Antibody Fv mutations at a charged site on a phage tail termination protein

The site on this Halomonadaceae phage tail termination protein asks a binder to satisfy opposite charges within a small area. Several carboxylates lie near an arginine, with aromatic and aliphatic side chains alongside, and burying any of the charges without a partner is costly.

Target sequence: MTPPNALRALHDHLDDGEQLTGLEPVFFRLYPENTEAGAADCILFRPDGGAAPNELMQQPGVTLAICTARPDTGYERAAAIRDYLIANHIADGVCNFQILADIVGPSMLESGRSLYELNVRVWT

Starting antibody Fv: VH: EVQLVQSGAEVKKPGSSVKVSCKASGYTFTRKKMHWVRQAPGQGLEWIGEIQPRSGDTNYNQKFKDRATLTVDKSTSTAYMELSSLRSEDTAVYYCARWGYTFSSDGDGNIWGQGTLVTVSS VL: DIQMTQSPSSVSASVGDRVTITCKASQGVYFFFAWYQQKPGKSPKLLIYAGDTRASGVPSRFSDSGSGTDFTLTISSLQPEDFATYFCQQHREPSVTFGGGTKVEIK

Backbone model:
Amino acid sequence: MTPPNALRALHDHLDDGEQLTGLEPVFFRLYPENTEAGAADCILFRPDGGAAPNELMQQPGVTLAICTARPDTGYERAAAIRDYLIANHIADGVCNFQILADIVGPSMLESGRSLYELNVRVWT
Amino acid sequence: EVQLVQSGAEVKKPGSSVKVSCKASGYTFTRKKMHWVRQAPGQGLEWIGEIQPRSGDTNYNQKFKDRATLTVDKSTSTAYMELSSLRSEDTAVYYCARWGYTFSSDGDGNIWGQGTLVTVSS
Amino acid sequence: DIQMTQSPSSVSASVGDRVTITCKASQGVYFFFAWYQQKPGKSPKLLIYAGDTRASGVPSRFSDSGSGTDFTLTISSLQPEDFATYFCQQHREPSVTFGGGTKVEIK
Repeated sequence: MTPPNALRALHDHLDDGEQLTGLEPVFFRLYPENTEAGAADCILFRPDGGAAPNELMQQPGVTLAICTARPDTGYERAAAIRDYLIANHIADGVCNFQILADIVGPSMLESGRSLYELNVRVWT
Repeated sequence: EVQLVQSGAEVKKPGSSVKVSCKASGYTFTRKKMHWVRQAPGQGLEWIGEIQPRSGDTNYNQKFKDRATLTVDKSTSTAYMELSSLRSEDTAVYYCARWGYTFSSDGDGNIWGQGTLVTVSS
Repeated sequence: DIQMTQSPSSVSASVGDRVTITCKASQGVYFFFAWYQQKPGKSPKLLIYAGDTRASGVPSRFSDSGSGTDFTLTISSLQPEDFATYFCQQHREPSVTFGGGTKVEIK
């Protein structure tokens, strides 16, 4: 599974589960400030950036970064997404999702918005 | 086999309404959004809107927001598109579609109904 | 809404010709982009999605290039069965829009 296909699969699965309401999806950005989402609450979908390029070809991972104006909203959304993926770890009988660690955060961004992160493995 | 089977062709008078059905089979109806698209004769494709069958939540193309209503019946796995205040320019083939793009080399999740011709004439 | 500007509106070409169809989005659509083929009287058929992924059964002469806002469908060697109308589509939430279509006619 290619990294773009992994990001797409995770996005579509969360959207099917109505987990993206009020979160503008943003792709391939490392940092949620000064993106095409502007000041809107957003969720970043980015390839797992910690592996060497040849290691990225072995097992695609996705970092979800939930950026919101309110830290309580951010945690609630991150927790809902985590719980949804645990309860619904297979899409269409073929695409698998695994939470790799519990929620990381909060971090405060320069704008004053909060950031929470989830790490998800995606494979077929 | 995943299938979307639509109701038959309709002839309508201006000012009336039409309700097109789309029966889904071969997958879990509540797990995927249903889309509605129309195509006037000799013209391009125009998205009408979408519905999530589990919640009933909808998004509409702004052009149709005042006249289109999307609903589902979960017990029969059937989606409906109703268009009111029909005009002659609403003459088109109406499609339901379930879109999925990334999950399998063997199974494209992009399935369209056969289309329903709606003719609006005096 | 994201507008999709597709060109040309029609092409006359011979068997074996290279055909290029372009589509420009008014804002970025990432990989929420697809190309469809439609023959008269039929439902649209998906050709290419998620960047440059061909749908099952689509010949290798069909390819896509581009990213973000600018996308190109190429038919590397036109065949008689490729007579059809081609549409681009963006499906980035919350809206879906299609290009105006390109009718490919065999000369």

Residues are numbered sequentially along each chain, not by an antibody scheme. All structures and effects on binding described here come from computation, not experiment.

1. The first design carries heavy-chain R54H. In the starting Fv, this CDR-H2 arginine forms a salt bridge with target E18 and hydrogen-bonds to the backbone of target D16 and G17. The mutation appears highly detrimental to predicted binding and is dropped. No reliable pose emerges, so the cause is uncertain, although a short, largely neutral histidine is unlikely to reproduce those contacts.

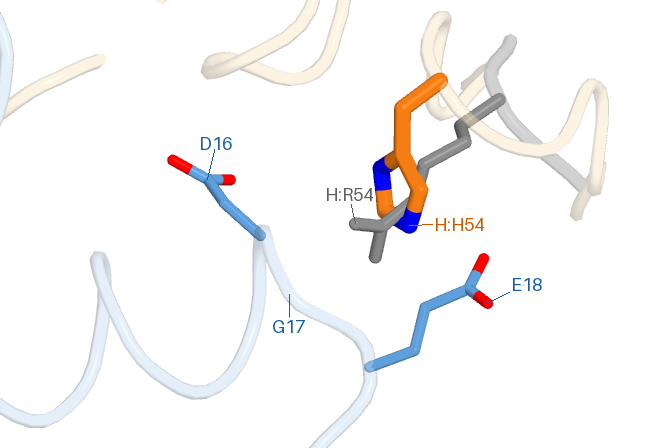
Heavy-chain R54H with target D16, G17 and E18, showing the old side chain in gray, the new one in orange and target residues in blue. Here and below, any dashes link polar atoms that lie close in one sampled model; a bond that most other predictions lack is treated as absent in the text.

2. Heavy-chain Q52Y is paired with light-chain T53D. The glutamine hydrogen-bonds to the target D16 backbone and rests against target E18, while the threonine grazes target N5. According to the structural model, the pair greatly increases binding, and this becomes the working design. The tyrosine lies against target D15 and E18 and hydrogen-bonds to D15, and the aspartate hydrogen-bonds to target N5. Heavy-chain K32 and K33 also gain contacts with target D16. Either new side chain could account for the improvement.

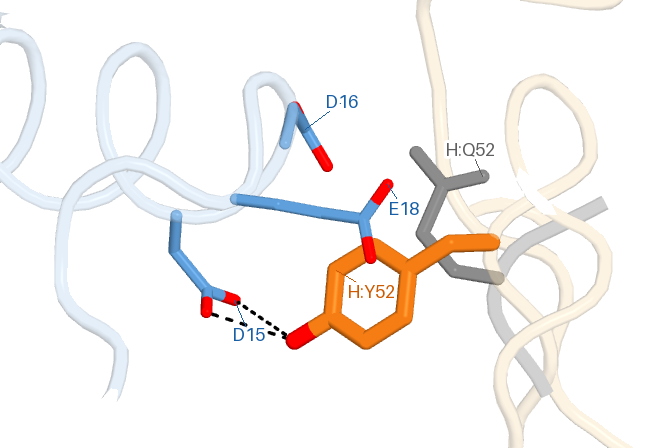
Heavy-chain Q52Y with target D15, D16 and E18.

3. Heavy-chain S55Y/G100H replaces a serine hydrogen-bonded to target E18 and a CDR-H3 glycine in marginal contact with target D92. The change is expected to weaken the complex severely and is discarded. The variant cannot be placed with confidence. Crowding is plausible, since both small residues become rings.

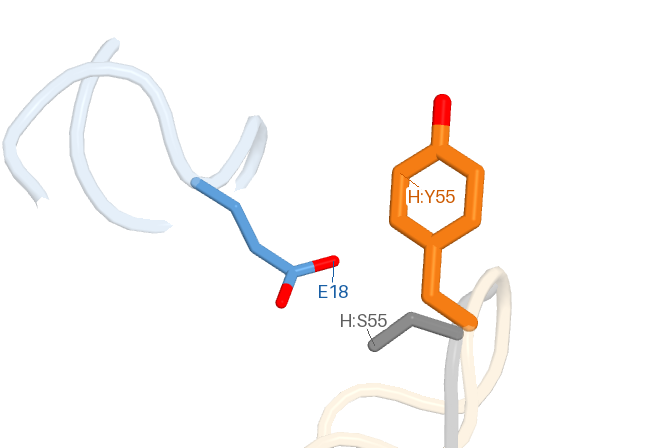
Heavy-chain S55Y near target E18, with the variant laid onto the earlier design's pose.

4. Heavy-chain K32Y/K33R alters adjacent CDR-H1 lysines, the first salt-bridged to target D16 and D92, the second to target D15. The predicted interaction suffers greatly, so both lysines stay. The model settles on no dependable arrangement. Lost charge pairing or a poor fit of the bulkier arginine may be responsible.

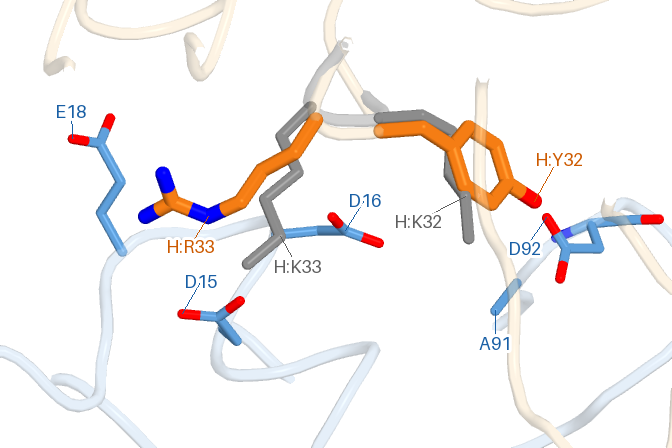
Heavy-chain K32Y/K33R laid onto the earlier design's pose, with target D15, D16, E18, A91 and D92.

5. Light-chain F31I changes a CDR-L1 ring that contacts target P4, L7, R8, F27 and F28. Benchmarked against the working design, the variant ranks about equally for predicted binding and is not kept. Isoleucine still reaches all of these except target F27, suggesting that an aliphatic side chain serves this patch about as well as an aromatic one.

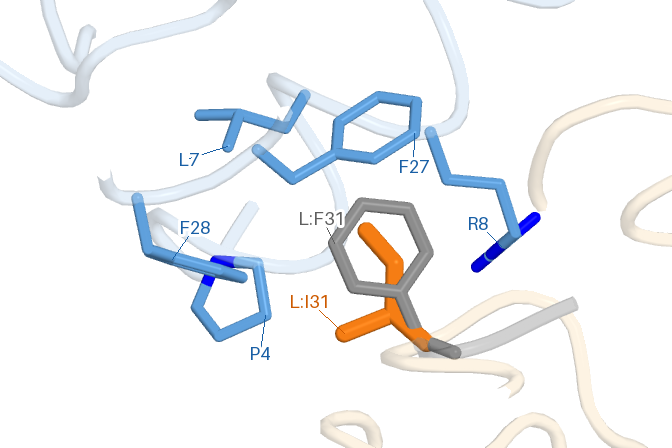
Light-chain F31I with target P4, L7, R8, F27 and F28.

6. Heavy-chain F103S removes a CDR-H3 ring lying against target M1, N5, A9, C95 and T124. The mutation appears beneficial to modelled binding and joins the working design. Serine makes no lasting target contact, but heavy-chain Y101 gains packing with target H13 and A91 and a hydrogen bond to target D16. Removing the bulky ring may let the loop seat this tyrosine better.

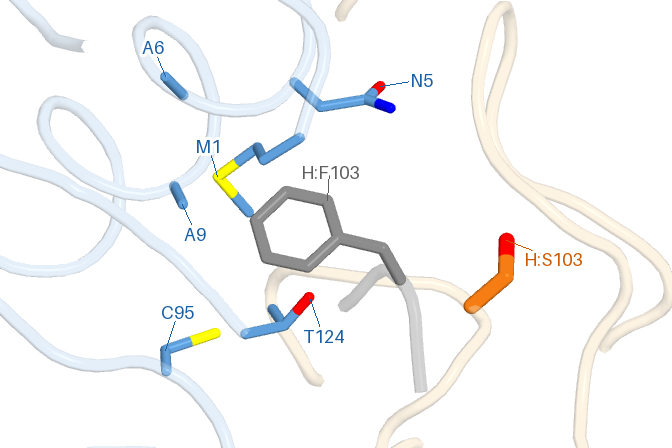
Heavy-chain F103S with target M1, N5, A6, A9, C95 and T124.

7. Heavy-chain G109Y is combined with light-chain F31I. The glycine has no stable target contact, and the phenylalanine meets target P4, L7, R8 and F28. In the model, the pair leaves binding essentially unaffected, and neither mutation is retained. The tyrosine contacts target D92 and V94 and hydrogen-bonds to the D92 backbone, but heavy-chain D108 loses its packing there, and the isoleucine keeps only target P4 and R8. Gains and losses may cancel.

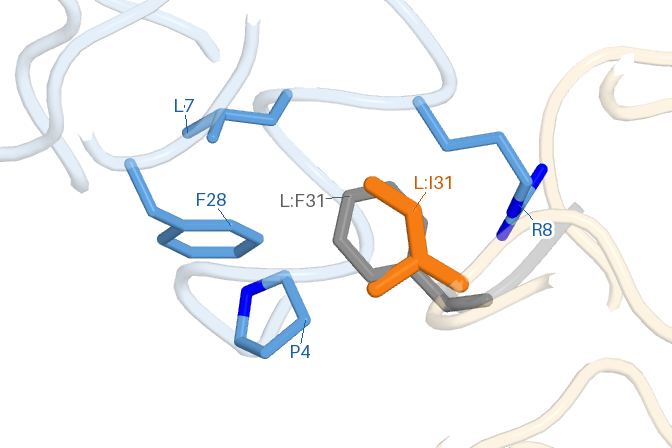
Light-chain F31I with target P4, L7, R8 and F28.

8. Light-chain G51E/D52N changes two CDR-L2 residues that hydrogen-bond to target N5, with the aspartate also salt-bridged to target R8. The pair is expected to leave the strength of the complex about unchanged and is set aside. The glutamate rests on target P4 and the asparagine disengages. Light-chain D53 takes over the salt bridge to target R8, which probably cushions the loss.

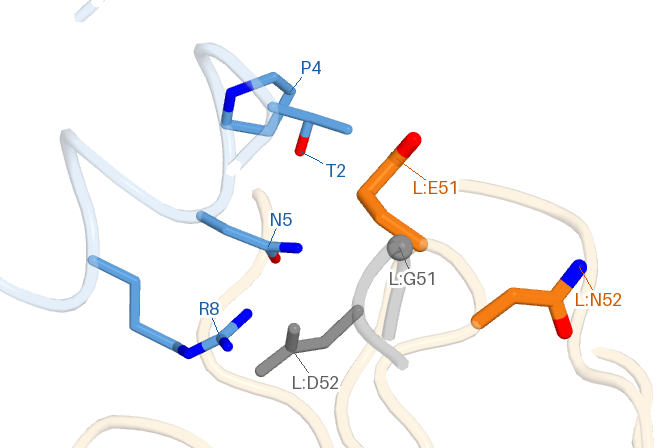
Light-chain G51E/D52N with target T2, P4, N5 and R8.

9. Heavy-chain S55T/Y101L replaces the serine bonded to target E18 and a tyrosine that lies among target A9, D12, A91 and D92 while hydrogen-bonding to target H13 and D16. The computed interaction suffers heavily, and the working design stands. No trustworthy pose is available. Leucine lacks both the ring and the hydroxyl, a likely cost, but the branched threonine may also contribute.

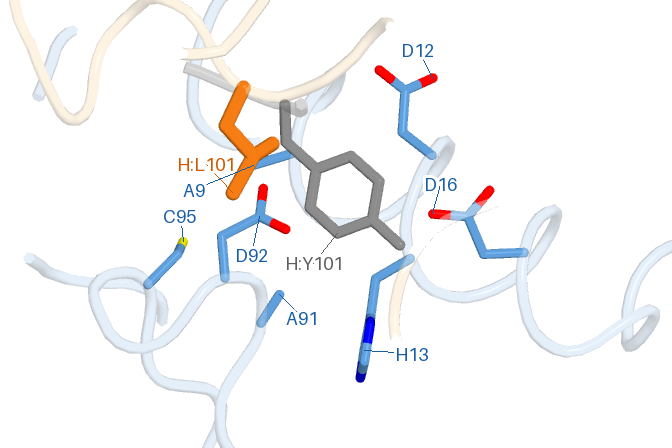
Heavy-chain Y101L with target A9, D12, H13, D16, A91, D92 and C95.

10. Heavy-chain G100Y accompanies light-chain F32Q. The glycine only brushes target D92, whereas the phenylalanine sits against target R8, H11 and F27. Compared with the working design, the variant ranks far lower for predicted binding and is dropped. Its placement is uncertain, leaving added bulk in CDR-H3 and lost aromatic packing as possible causes.

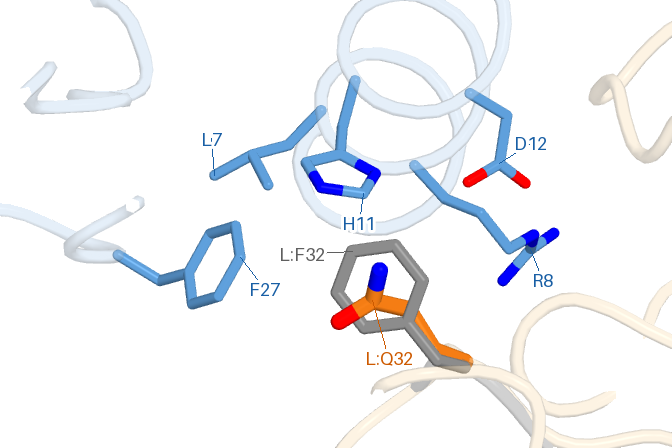
Light-chain F32Q laid onto the earlier design's pose, with target L7, R8, H11, D12 and F27.

11. Heavy-chain R31S removes a CDR-H1 arginine that hydrogen-bonds to target N88. The mutation appears beneficial to predicted binding and is carried forward. Serine just grazes target D16, and light-chain F31 and A50 lose backbone hydrogen bonds to target R8. These contacts do not explain the gain.

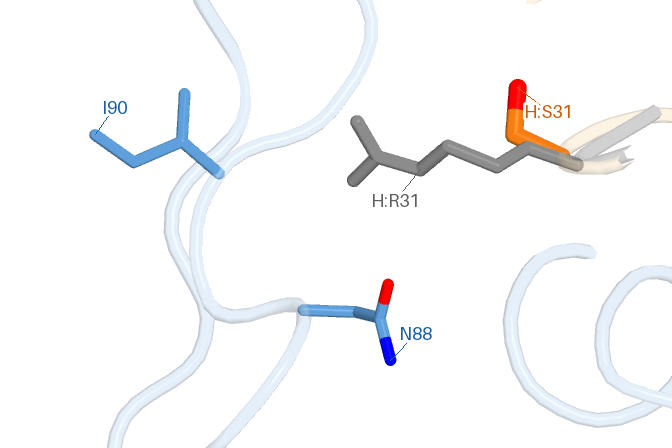
Heavy-chain R31S with target N88 and I90.

12. Heavy-chain R54Q is paired with light-chain Y30F. The arginine by now only skims target D16, G17 and E18, and the tyrosine lies against target F27 and F28. According to the model, binding is about the same, and the pair is not adopted. Glutamine lightly touches target E18, while phenylalanine preserves both aromatic contacts. The hydroxyl seems dispensable, as does the arginine now that it lacks the bonds it made at the start.

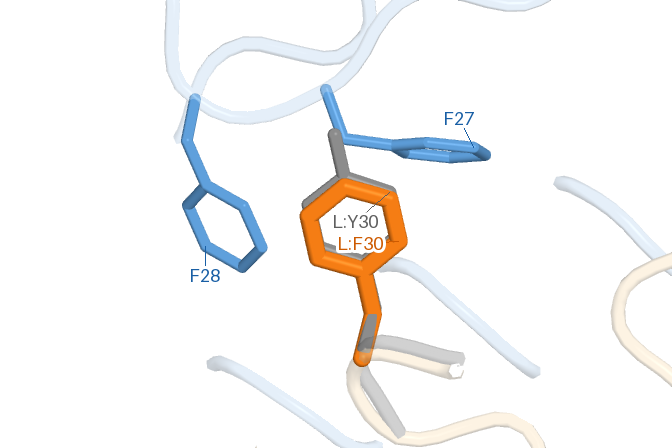
Light-chain Y30F with target F27 and F28.

13. Heavy-chain D108K comes with light-chain F32K. The aspartate contacts target D92, including a hydrogen bond between their backbones, and the phenylalanine covers target R8, H11 and F27. The pair is expected to weaken the complex and is discarded. Light-chain K32 forms a salt bridge with target D12 and a hydrogen bond with target H11, but light-chain H91 loses its contacts with target R8 and D12. Heavy-chain K108 scarcely reaches target D92. The new polar bonds apparently fail to repay these losses.

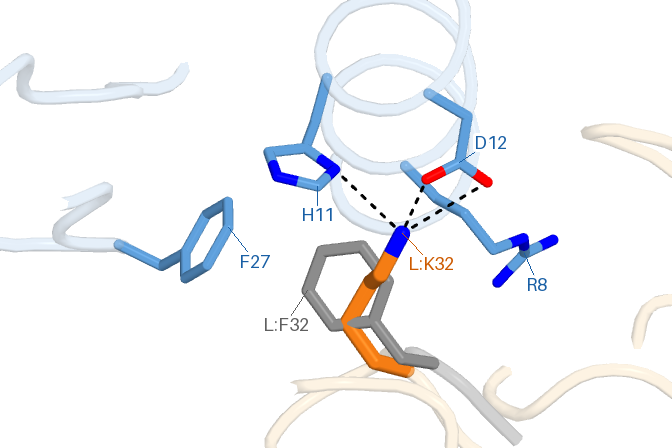
Light-chain F32K with target R8, H11, D12 and F27.

14. Light-chain D52S replaces an aspartate that now simply rests against target N5. The modelled interaction is essentially unaffected, and the aspartate stays. Serine has no persistent target contact, which suggests that this position contributes little.

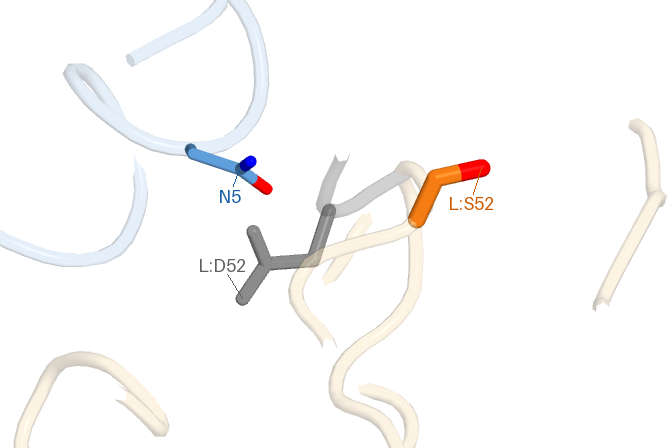
Light-chain D52S with target N5.

15. Heavy-chain D57I removes a CDR-H2 carboxylate close to the like charge of target E18. Against the working design, the variant ranks about equally for computed binding and is not retained. Isoleucine makes only slight contact with target E18. Any repulsion relieved is probably small, perhaps because water already screens it.

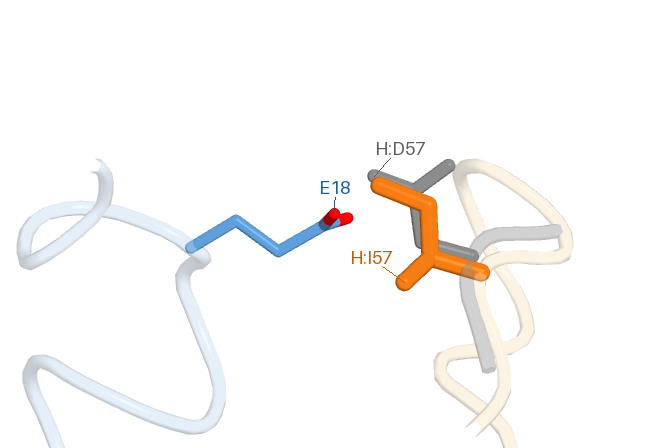
Heavy-chain D57I with target E18.

16. Light-chain Y30V replaces the ring lying against target F27 and F28. The mutation appears inconsequential for predicted binding, and the tyrosine remains. Valine keeps the contact with target F28, and light-chain D53 gains one with target T2. A smaller nonpolar group seems sufficient here.

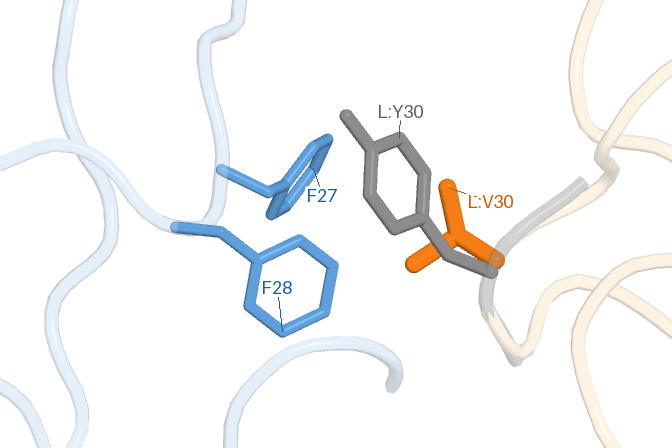
Light-chain Y30V with target F27 and F28.

The best overall is design 11, which carries heavy-chain R31S/Q52Y/F103S and light-chain T53D. Its interface is modelled with confidence, and it is predicted to bind far better than the starting Fv.

Final sequence: VH: EVQLVQSGAEVKKPGSSVKVSCKASGYTFTSKKMHWVRQAPGQGLEWIGEIYPRSGDTNYNQKFKDRATLTVDKSTSTAYMELSSLRSEDTAVYYCARWGYTSSSDGDGNIWGQGTLVTVSS VL: DIQMTQSPSSVSASVGDRVTITCKASQGVYFFFAWYQQKPGKSPKLLIYAGDDRASGVPSRFSDSGSGTDFTLTISSLQPEDFATYFCQQHREPSVTFGGGTKVEIK

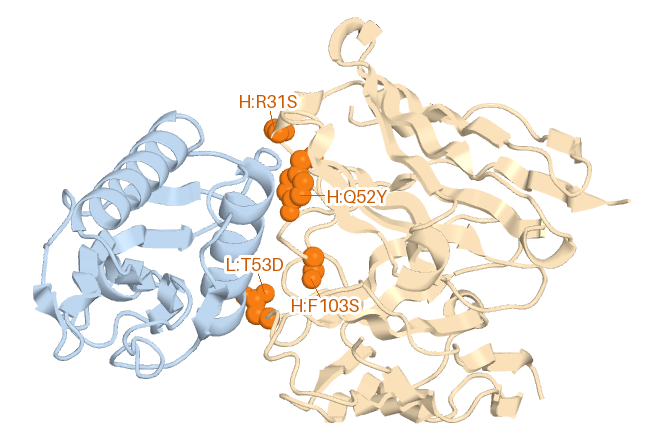
The whole final complex, with the target in pale blue, the binder in pale orange and side chains that differ from the start as orange spheres.

The predictions favor a binder that meets the target's carboxylates with well-placed cations and hydroxyls. Heavy-chain K32 and R98 pair with target D92, heavy-chain K33 and Y52 engage target D15, and heavy-chain S55 bonds to target E18. The benefit of heavy-chain Y52 is seen only together with light-chain D53. Heavy-chain Y101 supplies a ring and hydroxyl against the target helix around H13 and D16, while serine is preferred to the original large residues at heavy-chain 31 and 103. Light-chain F32, Y49 and H91 place rings around target R8. Light-chain 30 and 31 cover the nonpolar patch near target F28, and each tolerates a smaller hydrophobic residue.

The predictions disfavor histidine at heavy-chain 54, at least in the starting Fv. They also disfavor designs that enlarge heavy-chain S55 or G100, replace the heavy-chain K32/K33 pair, or remove the ring of heavy-chain Y101 or light-chain F32, although these mutations were tried only in pairs and their individual costs are unresolved.